A minibinder for a thioesterase from Pseudomonadota

The surface covered by this binder was an exposed β-strand edge, together with the neighboring sheet face and part of a helix, on a thioesterase superfamily protein from Pseudomonadota. Such an edge offers backbone hydrogen bonds to a partner strand, with side chains projecting on either side.

Target sequence: MTKALTARRQDFRFLTQIQTRWSDNDMFGHINNVEYYRFFEMIVVEFLRGPCAMDLLNAQVVAFAAESLCRFRRPLSWPNPVSGGLKVESLGTSSVRYTIALFDDSSDEAAAEGHWVHVFVDRHNQRPTPIPALIRQVFQQHLG

Starting binder, 63 residues: SYKEKLRKIFDYALKLIKEYSEDGPKIVSMEVDPKNGFIFRVKTEDGEKYLFRYSDFIRYLLD

Computed backbone of the complex, before any changes:
């Protein structure tokens, strides 16, 4: 049985910087765990806007968040730089599961890791629809 | 029933956590985030912490 090893920065083809704020810290000086969910969403949005070239505001096919899970391995703290890695873990006809990890400057091992699931739907009828072909090509290039 | 729905959410969260753990650790607490009702803060007996989001839309993927 294979268990996930701690994700490393080098495992991810897509890496992006996460802008944090003083208010992300809790009273103990660590970024509040709820903010890690926001970071995951930011990473996914940047991936869709950039590599996937998705027009998030006007697209006829939209991505709905169906599920996410984040495991906290060690604390992150503002103002230390935070980055996020994303890769495609599995790809269905209408769905995609991303592996996501968070890093700071102290290690190439993830401070937090987990996944995010999107289901693509037609904006008009809100039913699941095949992932658009150009986006699917980008997902395939990021399979890991 | 409400109790049955909570049990299913709990079991599904445990299934997902096992993907990140070697032994499928026992959940000792699960709390809904007071600021976001779709987010659950989960702690397991080995001290690990997870944040889990569940959407009714995920049922499409489970069928």
């Amino acid at each position: 049985m294979t268990k996930a090893l701690t994700a490393r920065r080098q495992d991810f083809r897509f890496l992006t910087q996460i802008q944090t704020r003083w208010s992300d810290n809790d009273m103990f000086g660590h970024i509040n765990n709820v903010e890690y969910y926001r970071f995951f969403e930011m990473i996914v949005v940047e991936f869709l806007r950039g590599p996937c070239a998705m027009d998030l505001l006007n697209a006829q096919v939209v991505a709905f968040a169906a599920e996410s899970l984040c495991r906290f391995r060690r604390p992150l703290s503002w103002p230390n730089p935070v980055s996020g890695g994303l890769k495609v873990e599995s790809l269905g006809t209408s769905s995609v599961r991303y592996t996501i990890a968070l890093f700071d400057d102290s290690s190439d091992e993830a401070a937090a890791e987990g996944h995010w699931v999107h289901v693509f739907v037609d904006r008009h009828n809100q039913r699941p629809t095949p992932i658009p072909a150009l986006i699917r090509q980008v997902f395939q290039q990021h399979l890991g | 029933s409400y109790k049955e729905k909570l049990r299913k959410i709990f079991d599904y969260a445990l299934k997902l956590i096992k993907e990140y753990s070697e032994d499928g650790p026992k959940i000792v607490s699960m709390e809904v985030d007071p600021k976001n009702g779709f987010i659950f803060r989960v702690k397991t007996e080995d001290g690990e912490k997870y944040l889990f989001r569940y959407s009714d839309f995920i049922r499409y993927l489970l069928d």

In the starting design, the binder's third strand and the following loop paired with the target's backbone at F72, C70, S68 and A66. Its first helix lay over target E67, L69 and H115, and its second reached a hydrophobic patch around target F64 and V119.

All structures and outcomes were computed rather than measured, with each effect judged by comparing predicted interfaces. Every mutant was made from the best design so far, called the baseline, and compared with it.

1. L51N changed a leucine in the binder's third strand that lay against target Y37 and F72 and shared a backbone hydrogen bond with C70. Taken on its own, the edit appeared to disfavor predicted binding strongly, and it was dropped. The mutant could not be placed reliably on the target. Asparagine is close to leucine in size, so the likely trouble was a polar amide beside two aromatic rings.

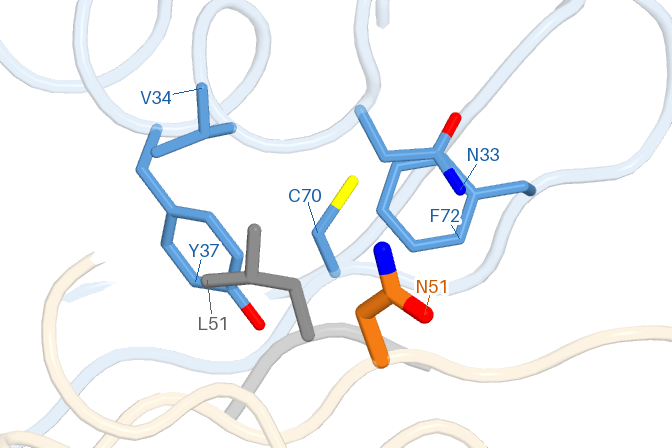
Binder edit L51N, with the old side chain in gray, the new one in orange, and target N33, V34, Y37, C70 and F72 in blue. These views use one predicted model apiece and draw its polar contacts as dashes; only those that persist from model to model count as bonds in the text.

2. Y20Q+G24D altered the first helix and a loop. Binder Y20 had touched target L69, E113 and G114, with a hydrogen bond to H115 and a backbone-mediated one to R71, while G24 had no lasting contact. This mutant's predicted binding was far weaker than the baseline's. No dependable arrangement emerged. Losing the ring was a plausible cause, although replacing the glycine could also have strained the loop.

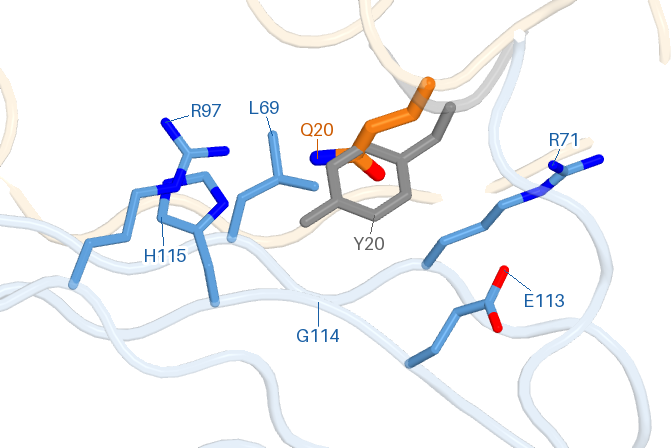
Y20Q overlaid on the baseline pose, near target L69, R71, E113 and H115.

3. E19D shortened a first-helix glutamate that formed a salt bridge with target R97 and sat near the like-charged E89. The effect on computed binding was negative, and the baseline stayed. The binder's position became uncertain. Since the charge was preserved, reach may have mattered, or perhaps aspartate's poorer fit in a helix.

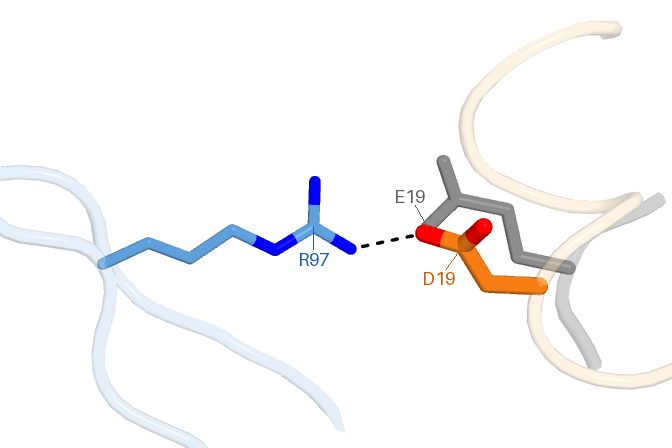
E19D shown with target R97.

4. E48D+S55A edited both ends of the pairing segment. Binder E48 had made a salt bridge with target R71, and S55 had rested on A66, bonding to it backbone to backbone. The mutant was predicted to engage the target far less tightly than the baseline. It gave no trustworthy complex to inspect. A shorter acid might have missed R71, or the loop might have needed the serine hydroxyl.

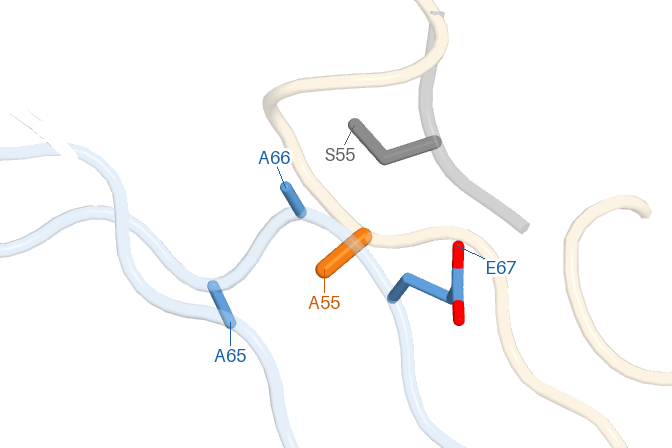
S55A overlaid on the baseline pose, beside target A65, A66 and E67.

5. L51M+Y60F replaced the binder leucine beside target Y37 and F72, along with a second-helix tyrosine lying on target V119 and P128. Taken together, the edits appeared to disfavor modelled binding heavily. The docking was unresolved. Both edits preserved hydrophobic character, so leucine's branched shape or tyrosine's hydroxyl may have counted, but the pair could not show which.

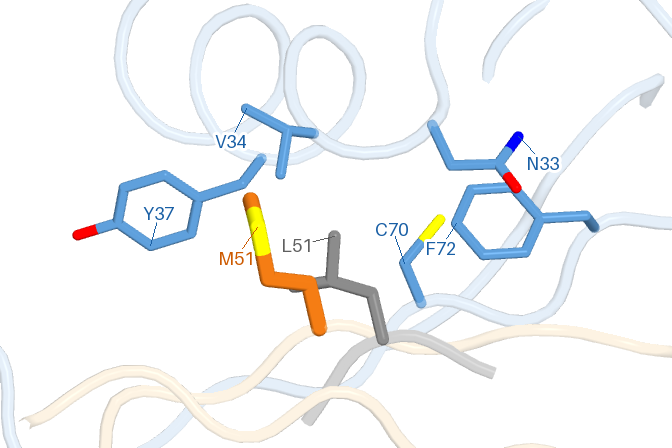
L51M overlaid on the baseline pose, near target Y37, C70 and F72.

6. L16A trimmed a first-helix leucine that contacted target E67, L69 and H115. Binding of this mutant was computed to be far weaker than that of the baseline. No clear binding mode remained. Alanine suits helices well, which pointed to lost packing as the cause: a methyl group could hardly fill the space between the binder's helix and the target's sheet.

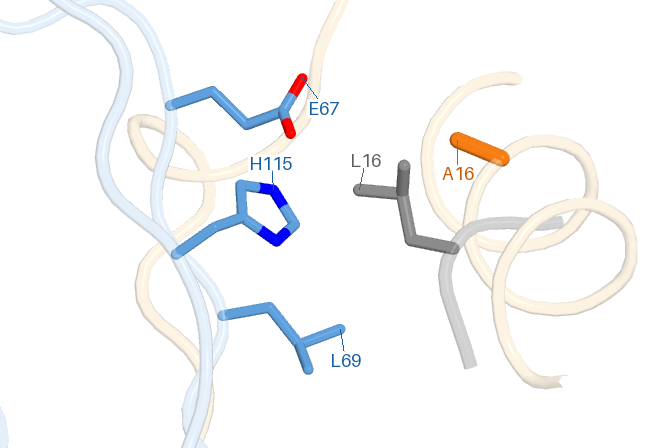
L16A overlaid on the baseline pose, with target E67, L69 and H115.

7. Y50K put lysine in place of a third-strand tyrosine that leaned on target L69 and R71. The predicted effect on binding was strongly negative. The binder had no well-defined placement. The edit probably removed a broad cover for L69 while bringing a positive charge close to the target's arginine.

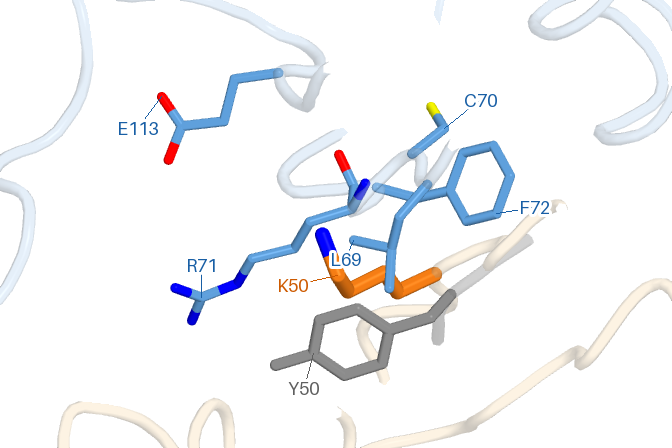
Y50K overlaid on the baseline pose, near target L69, R71 and E113.

8. I39P changed a second-strand isoleucine that touched target Y37. The binder bearing it was expected to engage the target far less tightly than the baseline. Its contacts could not be read with confidence. Proline lacks a backbone amide hydrogen and fits poorly within a sheet, so damage to the binder's own fold may have mattered more than the Y37 contact.

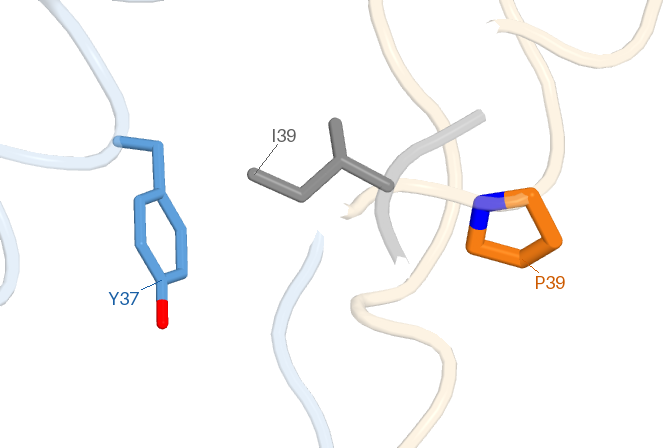
I39P overlaid on the baseline pose, next to target Y37.

9. E48L+S55E removed the binder acid paired with target R71 and introduced one at the serine resting on target A66. As a pair, the edits appeared to disfavor predicted binding strongly. No reliable complex formed in the prediction. Net charge was unchanged, which suggested a local problem, either the missing salt bridge or the larger residue in the loop.

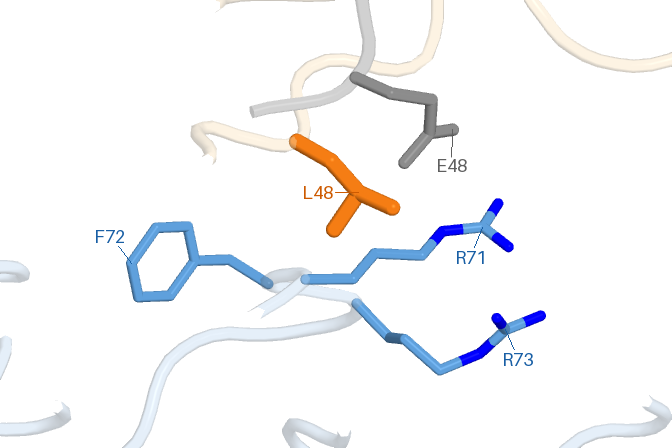
E48L overlaid on the baseline pose, with target R71, F72 and R73.

10. K18R+E48G changed a first-helix lysine with no persistent target contact and, again, the binder's partner for target R71. This mutant's modelled binding was far weaker than the baseline's. Its orientation was uncertain. Glycine would both remove the salt bridge and loosen the strand, making it the likelier culprit, though no mutant had changed E48 alone.

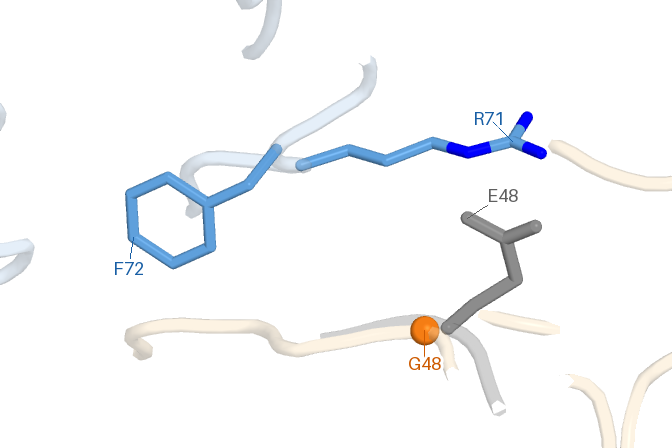
E48G overlaid on the baseline pose, beside target R71 and F72.

11. L51R+L61Y replaced two binder leucines, the first against target Y37 and F72, the second on target V119. Their effect on computed binding was strongly negative. The binder again lacked a definite position. Arginine probably suited the aromatic site poorly, in keeping with the earlier departures from L51, and tyrosine may have crowded V119.

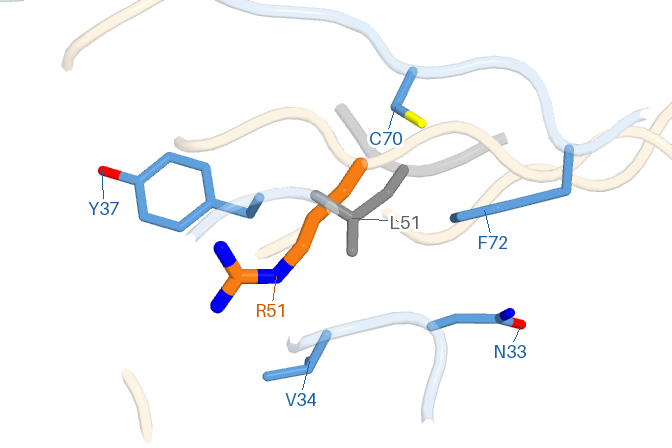
L51R overlaid on the baseline pose, near target N33, V34, Y37 and F72.

12. S55E, now alone, changed the loop serine that sat on target A66 and bonded to its backbone. The mutant was predicted to engage the target far less tightly than the baseline. No credible pose came out. A long, charged side chain probably fitted badly where the two backbones ran so close. This edit could have accounted for the loss in mutant 9, leaving the cost of E48L unknown.

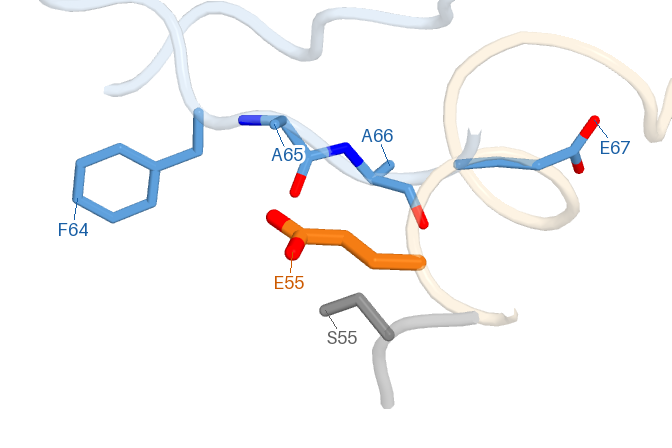
S55E overlaid on the baseline pose, with target F64, A65, A66 and E67.

13. F57H exchanged a second-helix phenylalanine that nestled against target F64, V119 and V121. Taken on its own, the edit appeared to favor predicted binding strongly, and this mutant became the baseline. H57 itself held no consistent target contact. Elsewhere, binder E19 gained a salt bridge with target K3, and binder Y20 settled against K3 and R71 while leaving G114. Target Y37 lost its packing with binder I39 and its hydrogen bond with binder R53. The smaller, more polar ring may have let the binder seat itself better overall, but the local contacts did not explain the gain.

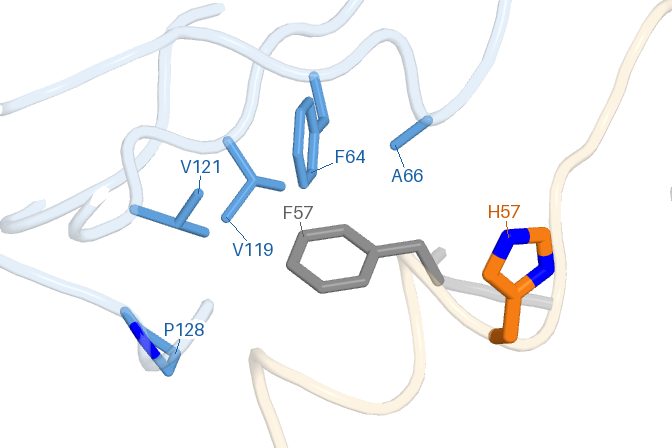
F57H shown with target F64, A66, V119, V121 and P128.

14. K49L+R53H changed two third-strand residues on the F57H background. Binder K49 had paired with the backbone of target F72, and binder R53 with that of S68 while touching Y37. This mutant's predicted binding was stronger than the baseline's, and both edits were carried forward. The backbone bonds persisted, L49 added packing against target F72, H53 kept the Y37 contact, and binder L51 reached target N33. Leucine plausibly made a better neighbor for the phenylalanine, and shedding positive charge near target R71 may have helped, but neither edit was tested separately.

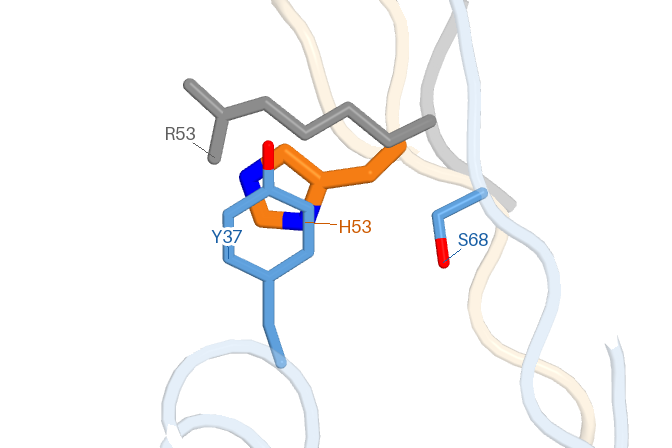
R53H shown with target Y37 and S68.

15. F52V reduced a third-strand phenylalanine that spanned target E67 and L69. The effect on modelled binding was strongly negative, so F52 stayed. V52 reached only L69. The binder's first helix also rearranged its contacts: L16 traded target H115 for E67, I17 left L69, and E19 lost its salt bridge to K3, although Y20 gained contacts with R71 and G114. Valine favors strands, so the missing bulk was the probable cause, perhaps because the ring also supported the helix.

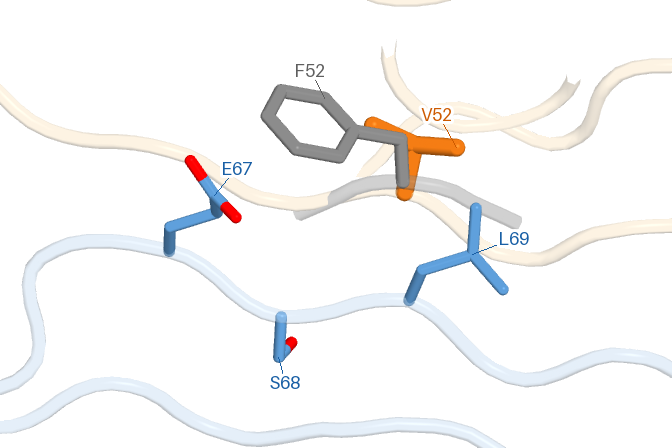
F52V shown with target E67, S68 and L69.

16. S21Q+Y50W enlarged a loop serine that grazed target T2 and A4, and the strand tyrosine that covered target L69 and R71 and hydrogen-bonded to R71. The mutant was expected to engage the target far less tightly than the baseline. The binder shifted, with W50 now against target N33, V34 and F72 and paired with the backbone of C70, while Q21 only brushed R71. Despite some new first-helix contacts, the salt bridges from binder E19 and E48 were lost. Tryptophan may have been too large for the tyrosine's site and displaced the strand, though S21Q could have contributed.

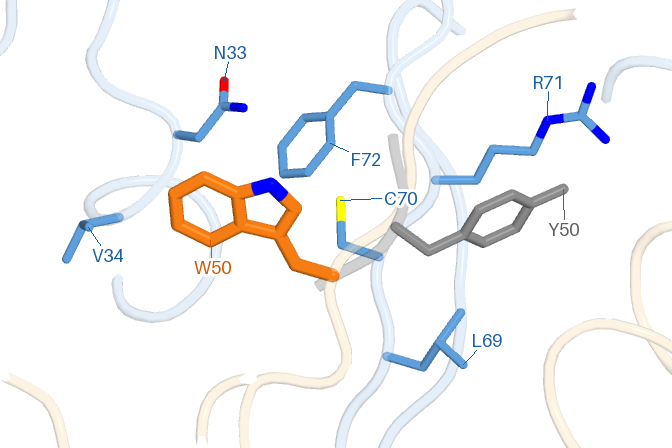
Y50W shown with target N33, V34, L69, C70, R71 and F72.

17. Y12I+S55N replaced a first-helix tyrosine that touched and hydrogen-bonded to target E67, and the serine bonded to the backbone of target A65 and A66. Together, the edits appeared to disfavor computed binding heavily. The binder moved, I12 made no lasting contact, and N55 kept only the A66 bond. Binder I17 also left target L69, and the salt bridge to target K3 disappeared. Losing either the E67 or the A65 hydrogen bond could have loosened the fit.

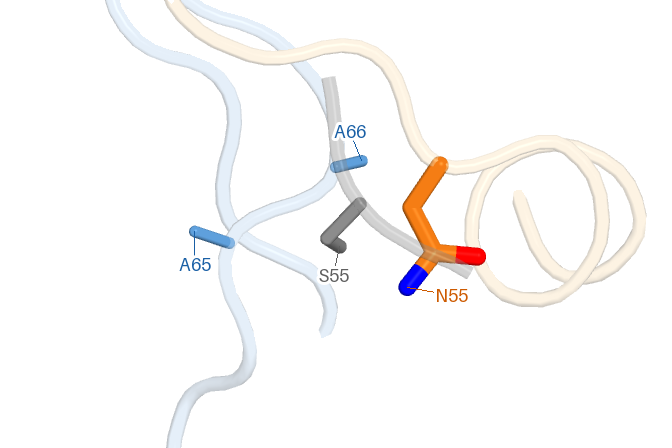
S55N shown with target A65 and A66.

18. Y12H+E19Q changed the same tyrosine over target E67, and the binder glutamate that held target K3 through a salt bridge and a backbone bond while lying near E89. This mutant's predicted binding was far weaker than the baseline's. H12 retained a hydrogen bond to E67 without the packing, and Q19 merely skimmed target R97. Binder Y20 lost its contact with K3, and binder Y50 its hydrogen bond to R71. Any relief of repulsion from E89 was apparently outweighed, though the blame could not be divided between the edits.

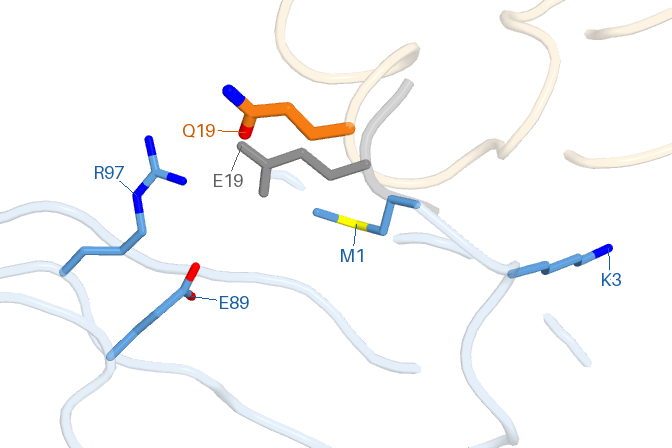
E19Q shown with target M1, K3, E89 and R97.

19. Y50Q substituted glutamine for the strand tyrosine that lay across target L69 and R71 and hydrogen-bonded to the latter. The predicted effect on binding was strongly negative, and the baseline stood. Q50 found no stable partner. Binder Y20 gained a backbone-mediated bond to target R71, but binder I17 lost L69 and E19 lost its salt bridge to K3. Alongside Y50K, this suggested that a flexible polar side chain, charged or neutral, could not replace the ring.

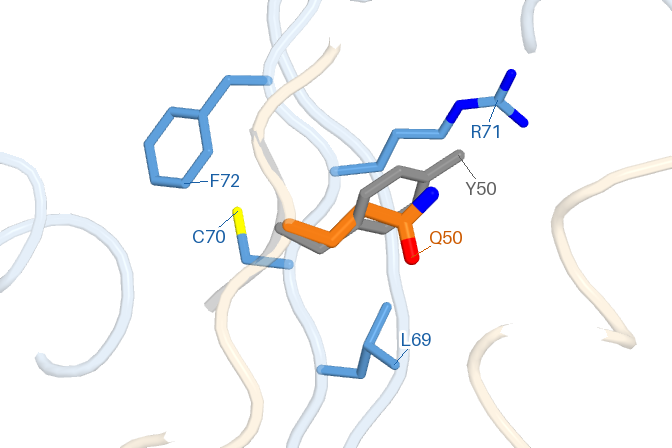
Y50Q shown with target L69, C70, R71 and F72.

The best design was mutant 14, carrying K49L+R53H+F57H. Its interface was confidently modelled, and its predicted binding was far stronger than that of the starting design.

Final binder: SYKEKLRKIFDYALKLIKEYSEDGPKIVSMEVDPKNGFIFRVKTEDGELYLFHYSDHIRYLLD

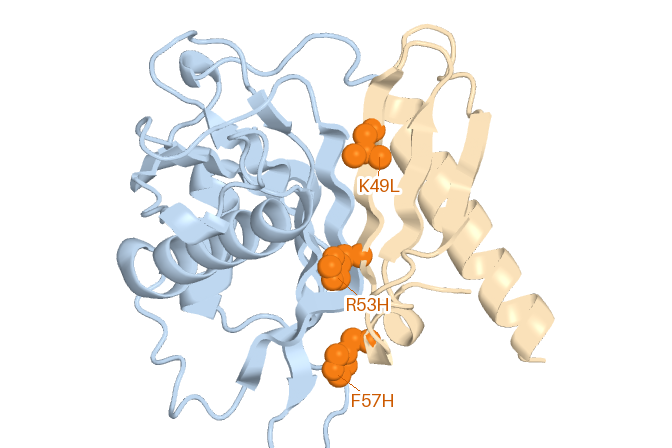
The whole final complex, with the target in pale blue, the binder in pale orange, and the side chains changed by K49L+R53H+F57H as orange spheres.

The predictions favored a binder that paired a strand with the target's edge from A66 to F72 and covered the side chains on both sides. On one side, target E67, L69 and R71 were best served by the aromatic rings of binder Y50 and F52, with a full-sized hydrophobic residue at binder L16. On the other, target F72 was matched by leucines at binder positions 49 and 51, and target Y37 by H53, although L49 and H53 were supported only as a pair. A small serine at binder position 55 suited the close approach to target A65 and A66.

Around that core, the predictions preferred histidine to phenylalanine at binder position 57, even beside a hydrophobic patch. In the final design H57 touched target F64 and A66, while binder Y60 and L61 covered V119. The favored design also kept glutamate at binder position 19 for target K3 and, on evidence from paired edits only, E48 for target R71 and Y12 for target E67.

The changes to avoid, by these predictions, were shrinking binder L16 or F52, putting flexible polar or charged side chains at 50 or 51, shortening E19, placing a long acid at 55, and introducing proline into the binder's sheet.